# Fitting a nanobody to a DUF1176 protein

The target is a DUF1176 domain-containing protein from Alphaproteobacteria. The site our nanobody addresses combines helices, strands and loops, with a cluster of aromatic and aliphatic side chains alongside several polar and charged ones.

Every structure here is a computed model, and each gain or loss in binding is a prediction that no measurement has confirmed.

Target sequence: MRVIPSLILTLSLATPALAQTEPPLDNTEVPSQFIDDRSSPERVVTSLYNAIDRREYLRGWSYFAPDTAPDYDTFRDGYETTEKVELRLGEVHSEGAAGSVYSLVPVALRATDADGTETVFAGCYRLTQVQPAAQDTPPFRPIQIDEGKLDPSDQPFDQAMGTCDEP

Starting nanobody sequence: QVQLQESGGGLVQPGGSLRLSCAASGDTSGLFAAGWYRQSPGKQRELVATITSDDKTDHVYSVKGRFTISRENAKNAWYLQMNSLKPEDTGVYYCHAAFRPFGFSWGQGTQVTVSS

Residues are numbered sequentially along each chain, not by an antibody scheme. Target residues are labelled as such, and all others belong to the nanobody.

At the start, the third binding loop, CDR3, lays Pro101, Phe102 and Phe104 against the target's hydrophobic residues. The first loop, CDR1, contributes Asp27 and Phe32, while Tyr37 and Trp106 add hydrogen bonds from the framework. Each mutant is made from, and compared with, the best design so far, called the working design.

## 1. Ser29Glu + Phe32Lys + Pro101Glu

Q: What happens when charges enter CDR1 and CDR3 together?

A: Binding is predicted to weaken sharply. Ser29 only grazes the target, but Phe32 rests on target Thr74 and Gly78, and Pro101 sits against target Leu109, Phe121 and Leu150. The mutant has no reliable modelled pose. Burying glutamate among those oily side chains is a plausible cost, though the replacements cannot be judged separately.

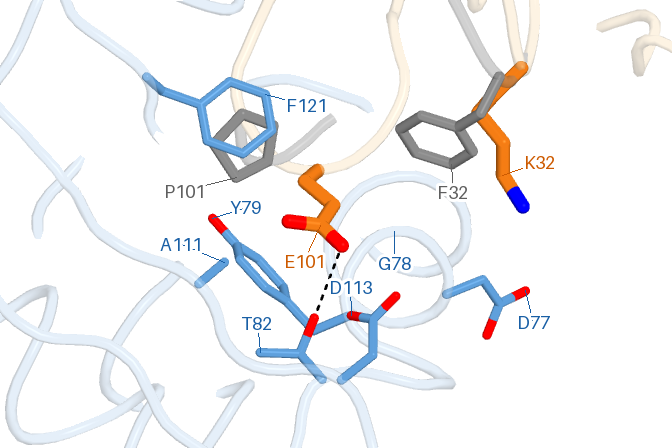
Pro101Glu and Phe32Lys near target Gly78, Tyr79 and Phe121, with old side chains in gray, new ones in orange and target residues in blue. Each close-up shows one of several predicted models, with close polar atoms joined by dashes; some don't hold up in repeat predictions, and the text doesn't count them.

## 2. Arg100Lys + Phe102Pro

Q: How does CDR3 respond to a different positive residue and a smaller ring?

A: The pair is predicted to strengthen binding and becomes the working design. Lys100 keeps arginine's hydrogen bond to the backbone of target Gly78 and adds packing against target Gly78 and Tyr79. Pro102 gives up phenylalanine's contacts with target Phe64 and Phe75 and its backbone bond to target Leu150. It instead meets target Tyr49 and Tyr79, while its backbone hydrogen-bonds to target Tyr125. Proline's restricted backbone may help hold the loop in a suitable shape.

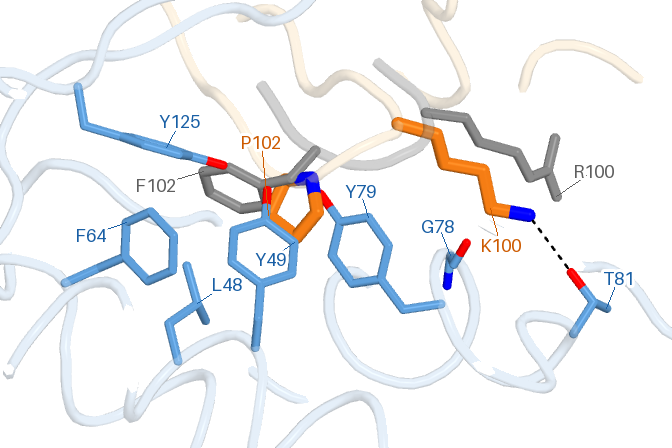
Phe102Pro and Arg100Lys with target Tyr49, Gly78, Tyr79 and Tyr125.

## 3. Phe32Tyr + Phe104Asp

Q: What if one phenylalanine gains a hydroxyl and another becomes an acid?

A: This mutant scores far below the working design. Phe32 normally touches target Thr74, Gly78 and Tyr79, and Phe104 covers target Phe64, Thr68, Ala69, Pro70 and Phe75. No dependable pose emerges after the change. Aspartate is the likelier culprit, since a short, charged side chain is a poor match for that largely nonpolar patch.

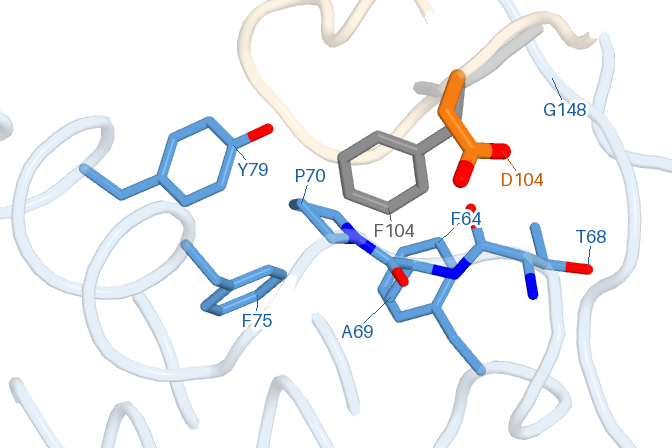
Phe104Asp, laid onto the earlier design's pose, beside target Phe64, Pro70 and Phe75.

## 4. Lys100Arg + Pro101Arg + Pro102Phe

Q: How does arginine fare at 101, with its original neighbours restored?

A: The combination is predicted to be very harmful. It removes Pro101 from target Tyr49, Leu109, Phe121 and Leu150, and the nanobody can no longer be placed with confidence. A long, charged side chain probably suits this hydrophobic spot badly, but the mutant also undoes the earlier gain at 100 and 102.

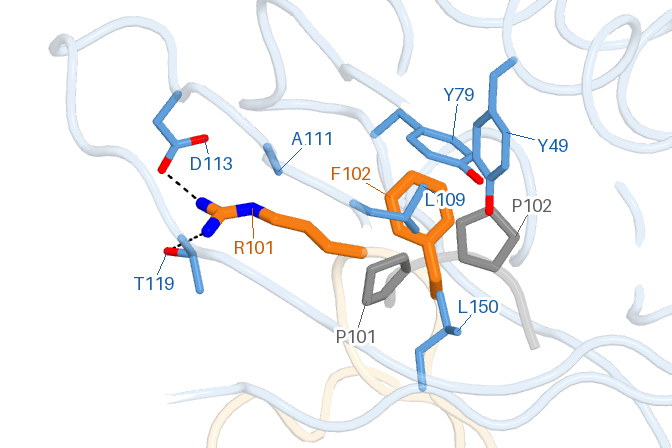
Pro102Phe and Pro101Arg with target Tyr49, Tyr79, Leu109 and Asp113.

## 5. Lys100Arg + Pro101Gly + Pro102Phe

Q: And with glycine at 101 between the same neighbours?

A: Predicted binding again falls steeply, and the pose is uncertain. Unwanted charge at 101 cannot be the explanation this time. Lost proline packing and a looser loop could contribute, as could the two reversions.

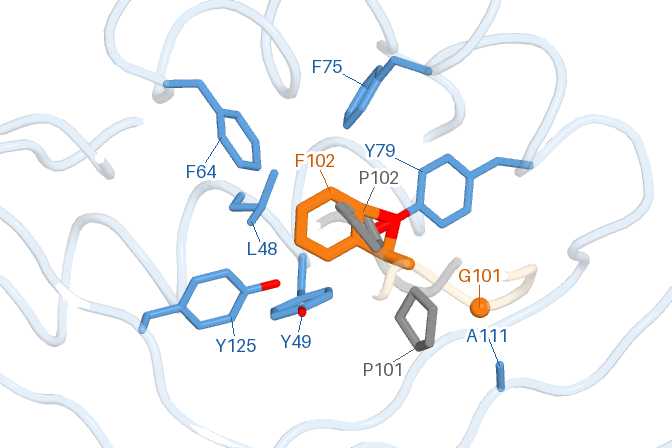
Pro102Phe and Pro101Gly with target Tyr49, Phe64, Phe75 and Tyr125.

## 6. Asp27Asn + Ala33Asp + Gly103Ile

Q: What comes of moving a CDR1 charge and adding bulk at 103?

A: The result scores well below the working design. Asn27 removes a like-charge pairing with target Asp151, Asp33 hydrogen-bonds to target Thr74, and Ile103 reaches target Phe121, Leu150 and Asp151, where glycine makes little contact of any kind. However, the pose shifts, Val2 and Ser29 lose their contacts with target Lys149, and Phe32 leaves target Tyr79. The new contacts apparently do not repay the displacement.

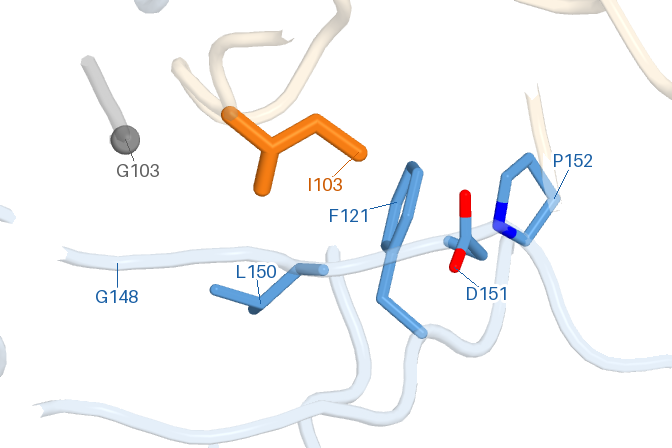
Gly103Ile beside target Phe121, Leu150 and Asp151.

## 7. Ala98Ser + Pro102Gly

Q: What do a hydroxyl at 98 and a flexible residue at 102 do to CDR3?

A: Together they are predicted to be helpful, and both carry forward. Ser98 brushes target Pro70 and Thr74, whereas alanine has no steady contact. Gly102 trades proline's contacts for a backbone hydrogen bond with target Gly78. The nanobody shifts, and Gln1 takes over from Val2 and Asp27 at target Lys149. These exchanges do not clearly explain the gain.

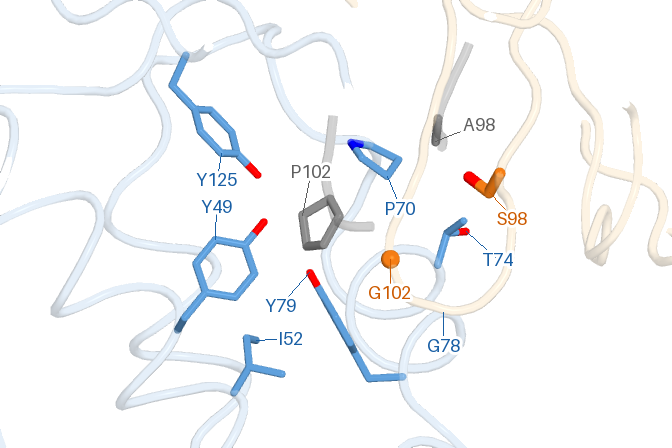
Pro102Gly and Ala98Ser with target Tyr49, Pro70, Thr74 and Gly78.

## 8. Phe99Leu + Phe104Tyr

Q: How much do two conservative CDR3 replacements matter?

A: They are predicted to weaken binding greatly. Phe99 only skims target Gly78, and Leu99 finds no steady partner. Tyr104 leaves the patch around target Phe64 and Pro70 for target Gly148 and Leu150, while Tyr37 loses a hydrogen bond to target Asp71. The extra hydroxyl may fit the original patch poorly, although Leu99 could also alter the loop.

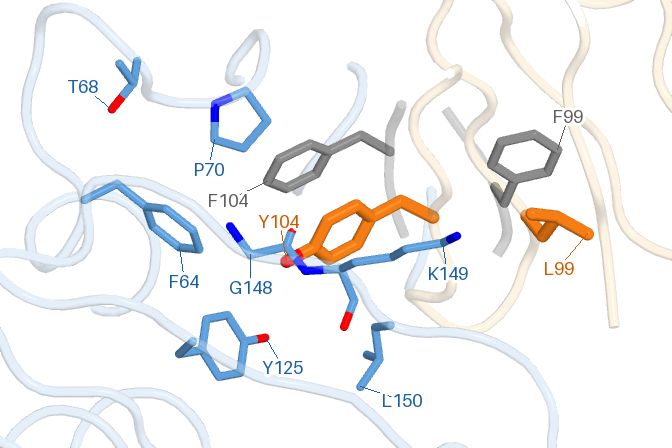
Phe104Tyr and Phe99Leu with target Phe64, Pro70, Gly148 and Leu150.

## 9. Pro101Lys + Gly102Lys

Q: What about adjacent lysines in the middle of CDR3?

A: This mutant lands far below the working design, with no convincing pose. Before the change, Pro101 lies against target Tyr79, Thr82, Ala111 and Phe121, and Gly102 bonds to the target backbone. The lysines would probably have to shed water to occupy these mostly uncharged surroundings, which is costly.

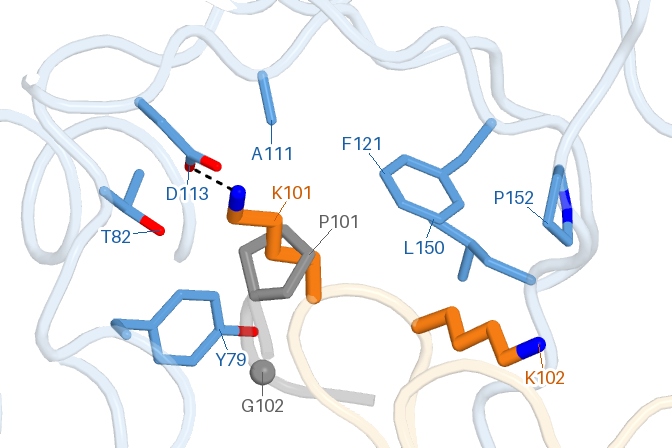
Pro101Lys and Gly102Lys with target Tyr79, Asp113 and Phe121.

## 10. Gly102Pro

Q: What happens when proline returns to 102, now alongside Ser98?

A: It is predicted to strengthen binding, giving a new working design. Glycine's bond to target Gly78 gives way to packing against target Tyr49, Ile52, Phe64 and Tyr79, plus the backbone bond to target Tyr125. The pose shifts, returning Val2 and Asp27 to target Lys149.

This single replacement favors proline over glycine directly. The design also differs from mutant 2 only by Ser98, which suggests that serine supplies the gain in mutant 7.

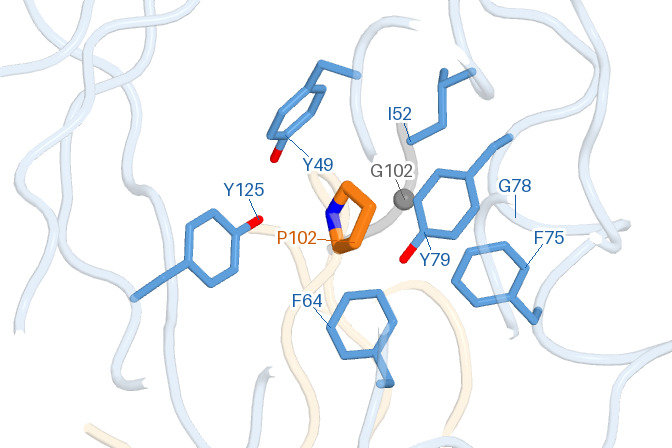
Gly102Pro among target Tyr49, Ile52, Phe64, Tyr79 and Tyr125.

## 11. Ser29Gly + Gly103Pro

Q: What is the effect of loosening CDR1 while stiffening CDR3?

A: The pair is predicted to be strongly harmful. Pro103 gains contact with target Phe121 and Leu150, but the nanobody moves, and positions 2, 27 and 29 all lose their contacts with target Lys149. The resemblance to mutant 6 hints that a larger nonpolar residue at 103 pushes the binder out of position.

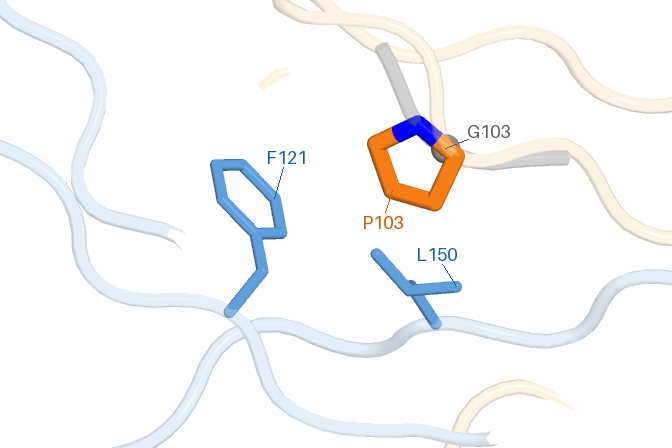
Gly103Pro near target Phe121 and Leu150, with the old binder laid onto the new pose.

## 12. Pro101Ala

Q: What does trimming position 101 to alanine do on its own?

A: Predicted binding weakens by a wide margin. Proline touches target Tyr49, Leu109, Phe121 and Leu150, while alanine reaches only target Phe121. Asp27 and Ser29 also lose their backbone bonds to target Lys149. In this setting, the ring seems to provide both hydrophobic coverage and support for the wider pose.

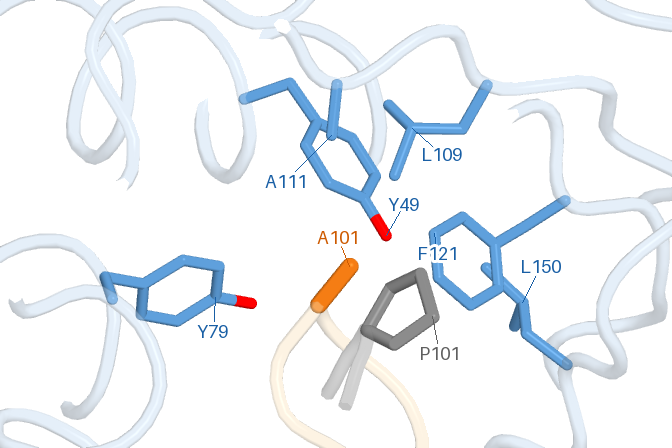
Pro101Ala with target Tyr49, Leu109, Phe121 and Leu150.

## 13. Ser29Tyr + Phe104Tyr

Q: How does the interface take a new tyrosine in each of the two loops?

A: The mutant scores far below the working design and adopts a different pose. Tyr29 lies on target Pro70, replacing serine's bond to target Lys149. Tyr104 abandons phenylalanine's patch, hydrogen-bonding to target Gly78, Thr82 and Asp113 and touching target Ala111 and Phe121. As in mutant 8, tyrosine at 104 ends up elsewhere, though neither mutant tests it alone.

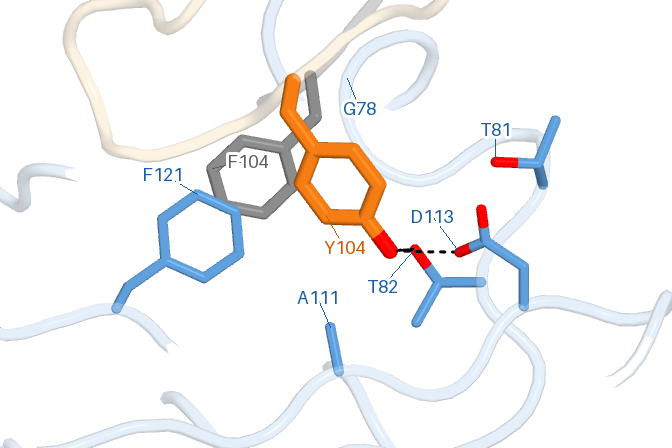
Phe104Tyr near target Thr82, Asp113 and Phe121, with the old binder laid onto the new pose.

## 14. Ser98Leu + Lys100Arg

Q: What do larger side chains at 98 and 100 bring?

A: They bring a large predicted loss of binding. Leu98 presses on target Thr74, which serine only brushes. Arg100 bonds to the backbone of target Gly78 but lacks lysine's current hydrogen bond to target Thr81 and salt bridge with target Asp113. Phe104 also loses target Ala69 and Phe75. Either crowding at 98 or the lost polar contacts could be responsible.

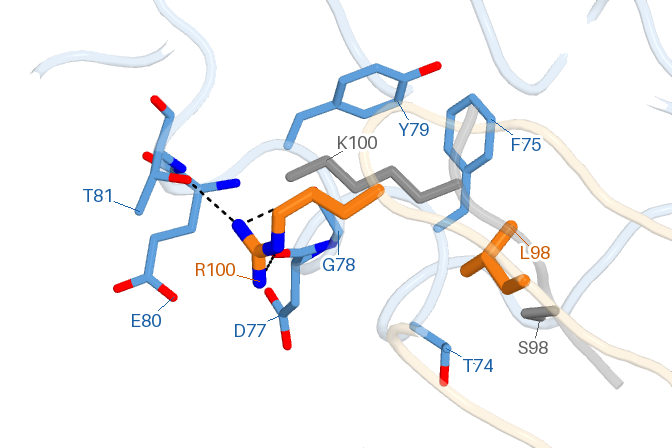
Lys100Arg and Ser98Leu with target Thr74, Gly78 and Thr81.

## 15. Gly30Asn + Pro101Ala + Gly103Ser

Q: How does alanine at 101 fare when two glycines are also replaced?

A: This combination scores above the working design and takes its place. Asn30 reaches target Phe121, where glycine has no steady contact. Ala101 touches target Phe121 and Leu150, Ser103 settles against target Gly148, and Phe104 adds target Tyr79. Val2, Asp27 and Ser29 lose their contacts with target Lys149, so those appear dispensable.

Because Pro101Ala alone is predicted to be very harmful, one or both companions evidently compensate, perhaps by supplying packing or restraining the loops.

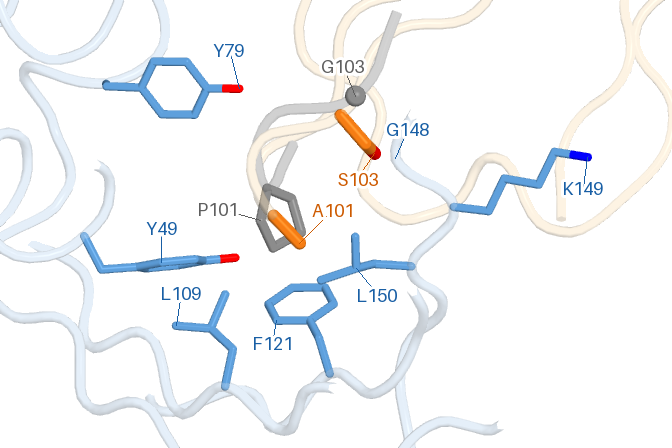
Pro101Ala and Gly103Ser with target Phe121, Gly148 and Leu150.

## 16. His96Phe + Ser98Tyr + Pro102Val

Q: What follows from larger rings early in CDR3 and valine at 102?

A: Binding is predicted to be much weaker. Phe96 keeps histidine's contact with target Pro70, and Tyr98 spreads over target Pro70, Thr74 and Phe75. Val102 retains much of proline's packing, though not against target Ile52. Meanwhile, Phe32 and Phe99 lose their contacts with target Tyr79. With several hydrogen bonds gained, the contacts do not readily explain so large a drop.

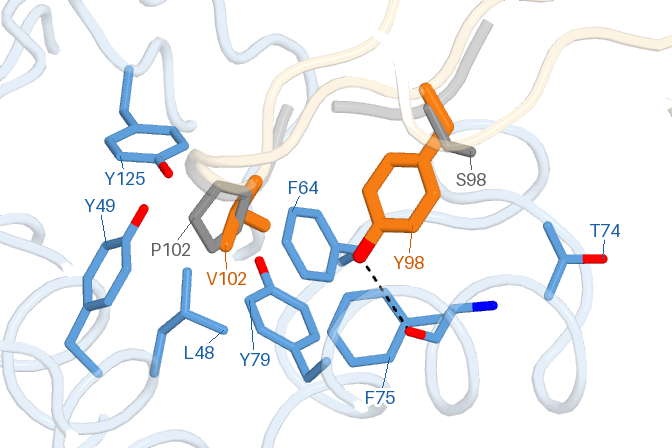
Pro102Val and Ser98Tyr with target Tyr49, Thr74, Phe75 and Tyr79.

## 17. Ser98Tyr + Ala101Gly + Pro102Gly

Q: What if Tyr98 is paired with glycines at 101 and 102?

A: The set is predicted to be very harmful. Tyr98 makes the same contacts as in mutant 16, and Phe32 and Phe99 again lose target Tyr79, suggesting that bulk at 98 disturbs its neighbours. The glycines barely reach the hydrophobic surface that Ala101 and Pro102 cover, and probably make the loop floppier too.

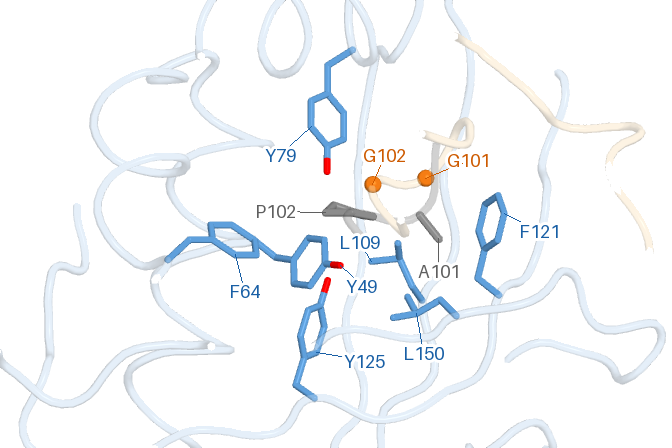
Pro102Gly and Ala101Gly with target Tyr49, Tyr79, Phe121 and Tyr125.

## The resulting design

Mutant 15 is the best overall and scores far above the starting nanobody. It carries Gly30Asn + Ala98Ser + Arg100Lys + Pro101Ala + Phe102Pro + Gly103Ser.

Final sequence: QVQLQESGGGLVQPGGSLRLSCAASGDTSNLFAAGWYRQSPGKQRELVATITSDDKTDHVYSVKGRFTISRENAKNAWYLQMNSLKPEDTGVYYCHASFKAPSFSWGQGTQVTVSS

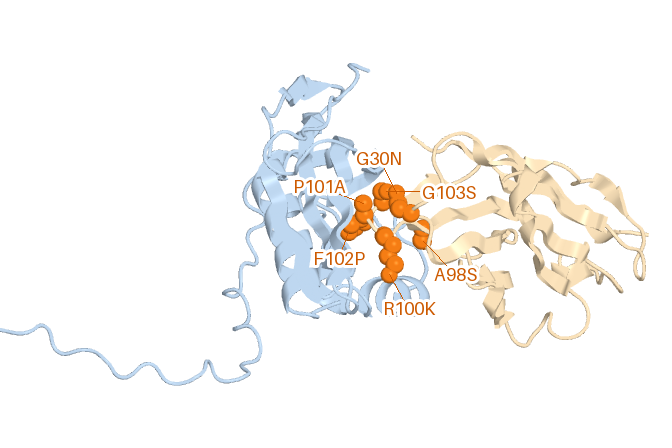
The whole final complex, with the target in pale blue, the binder in pale orange and side chains that differ from the start as orange spheres.

## What this target wants

The predictions favor a compact, nonpolar centre in CDR3. Proline at 102 fits among target Tyr49, Ile52 and Tyr79 and bonds through its backbone to target Tyr125. Position 101 suits proline against target Phe121 and Leu150, or alanine when accompanied by Asn30 and Ser103. Phenylalanine is preferred at 104, covering target Phe64, Pro70 and Phe75.

Around that centre, the models favor small residues at 98 and 103 and lysine at 100, within reach of target Gly78 and Thr81. Phe32 packs against a target helix, while Tyr37 and Trp106 hydrogen-bond to a target loop, though none of these three is tested alone.

The predictions argue against charges at 101, 102 or 104, tyrosine at 104, glycine at 101, and bulk at 98 or 103. Most of those warnings come from combined replacements, so each is best judged with its neighbours. Added contacts alone do not ensure stronger predicted binding.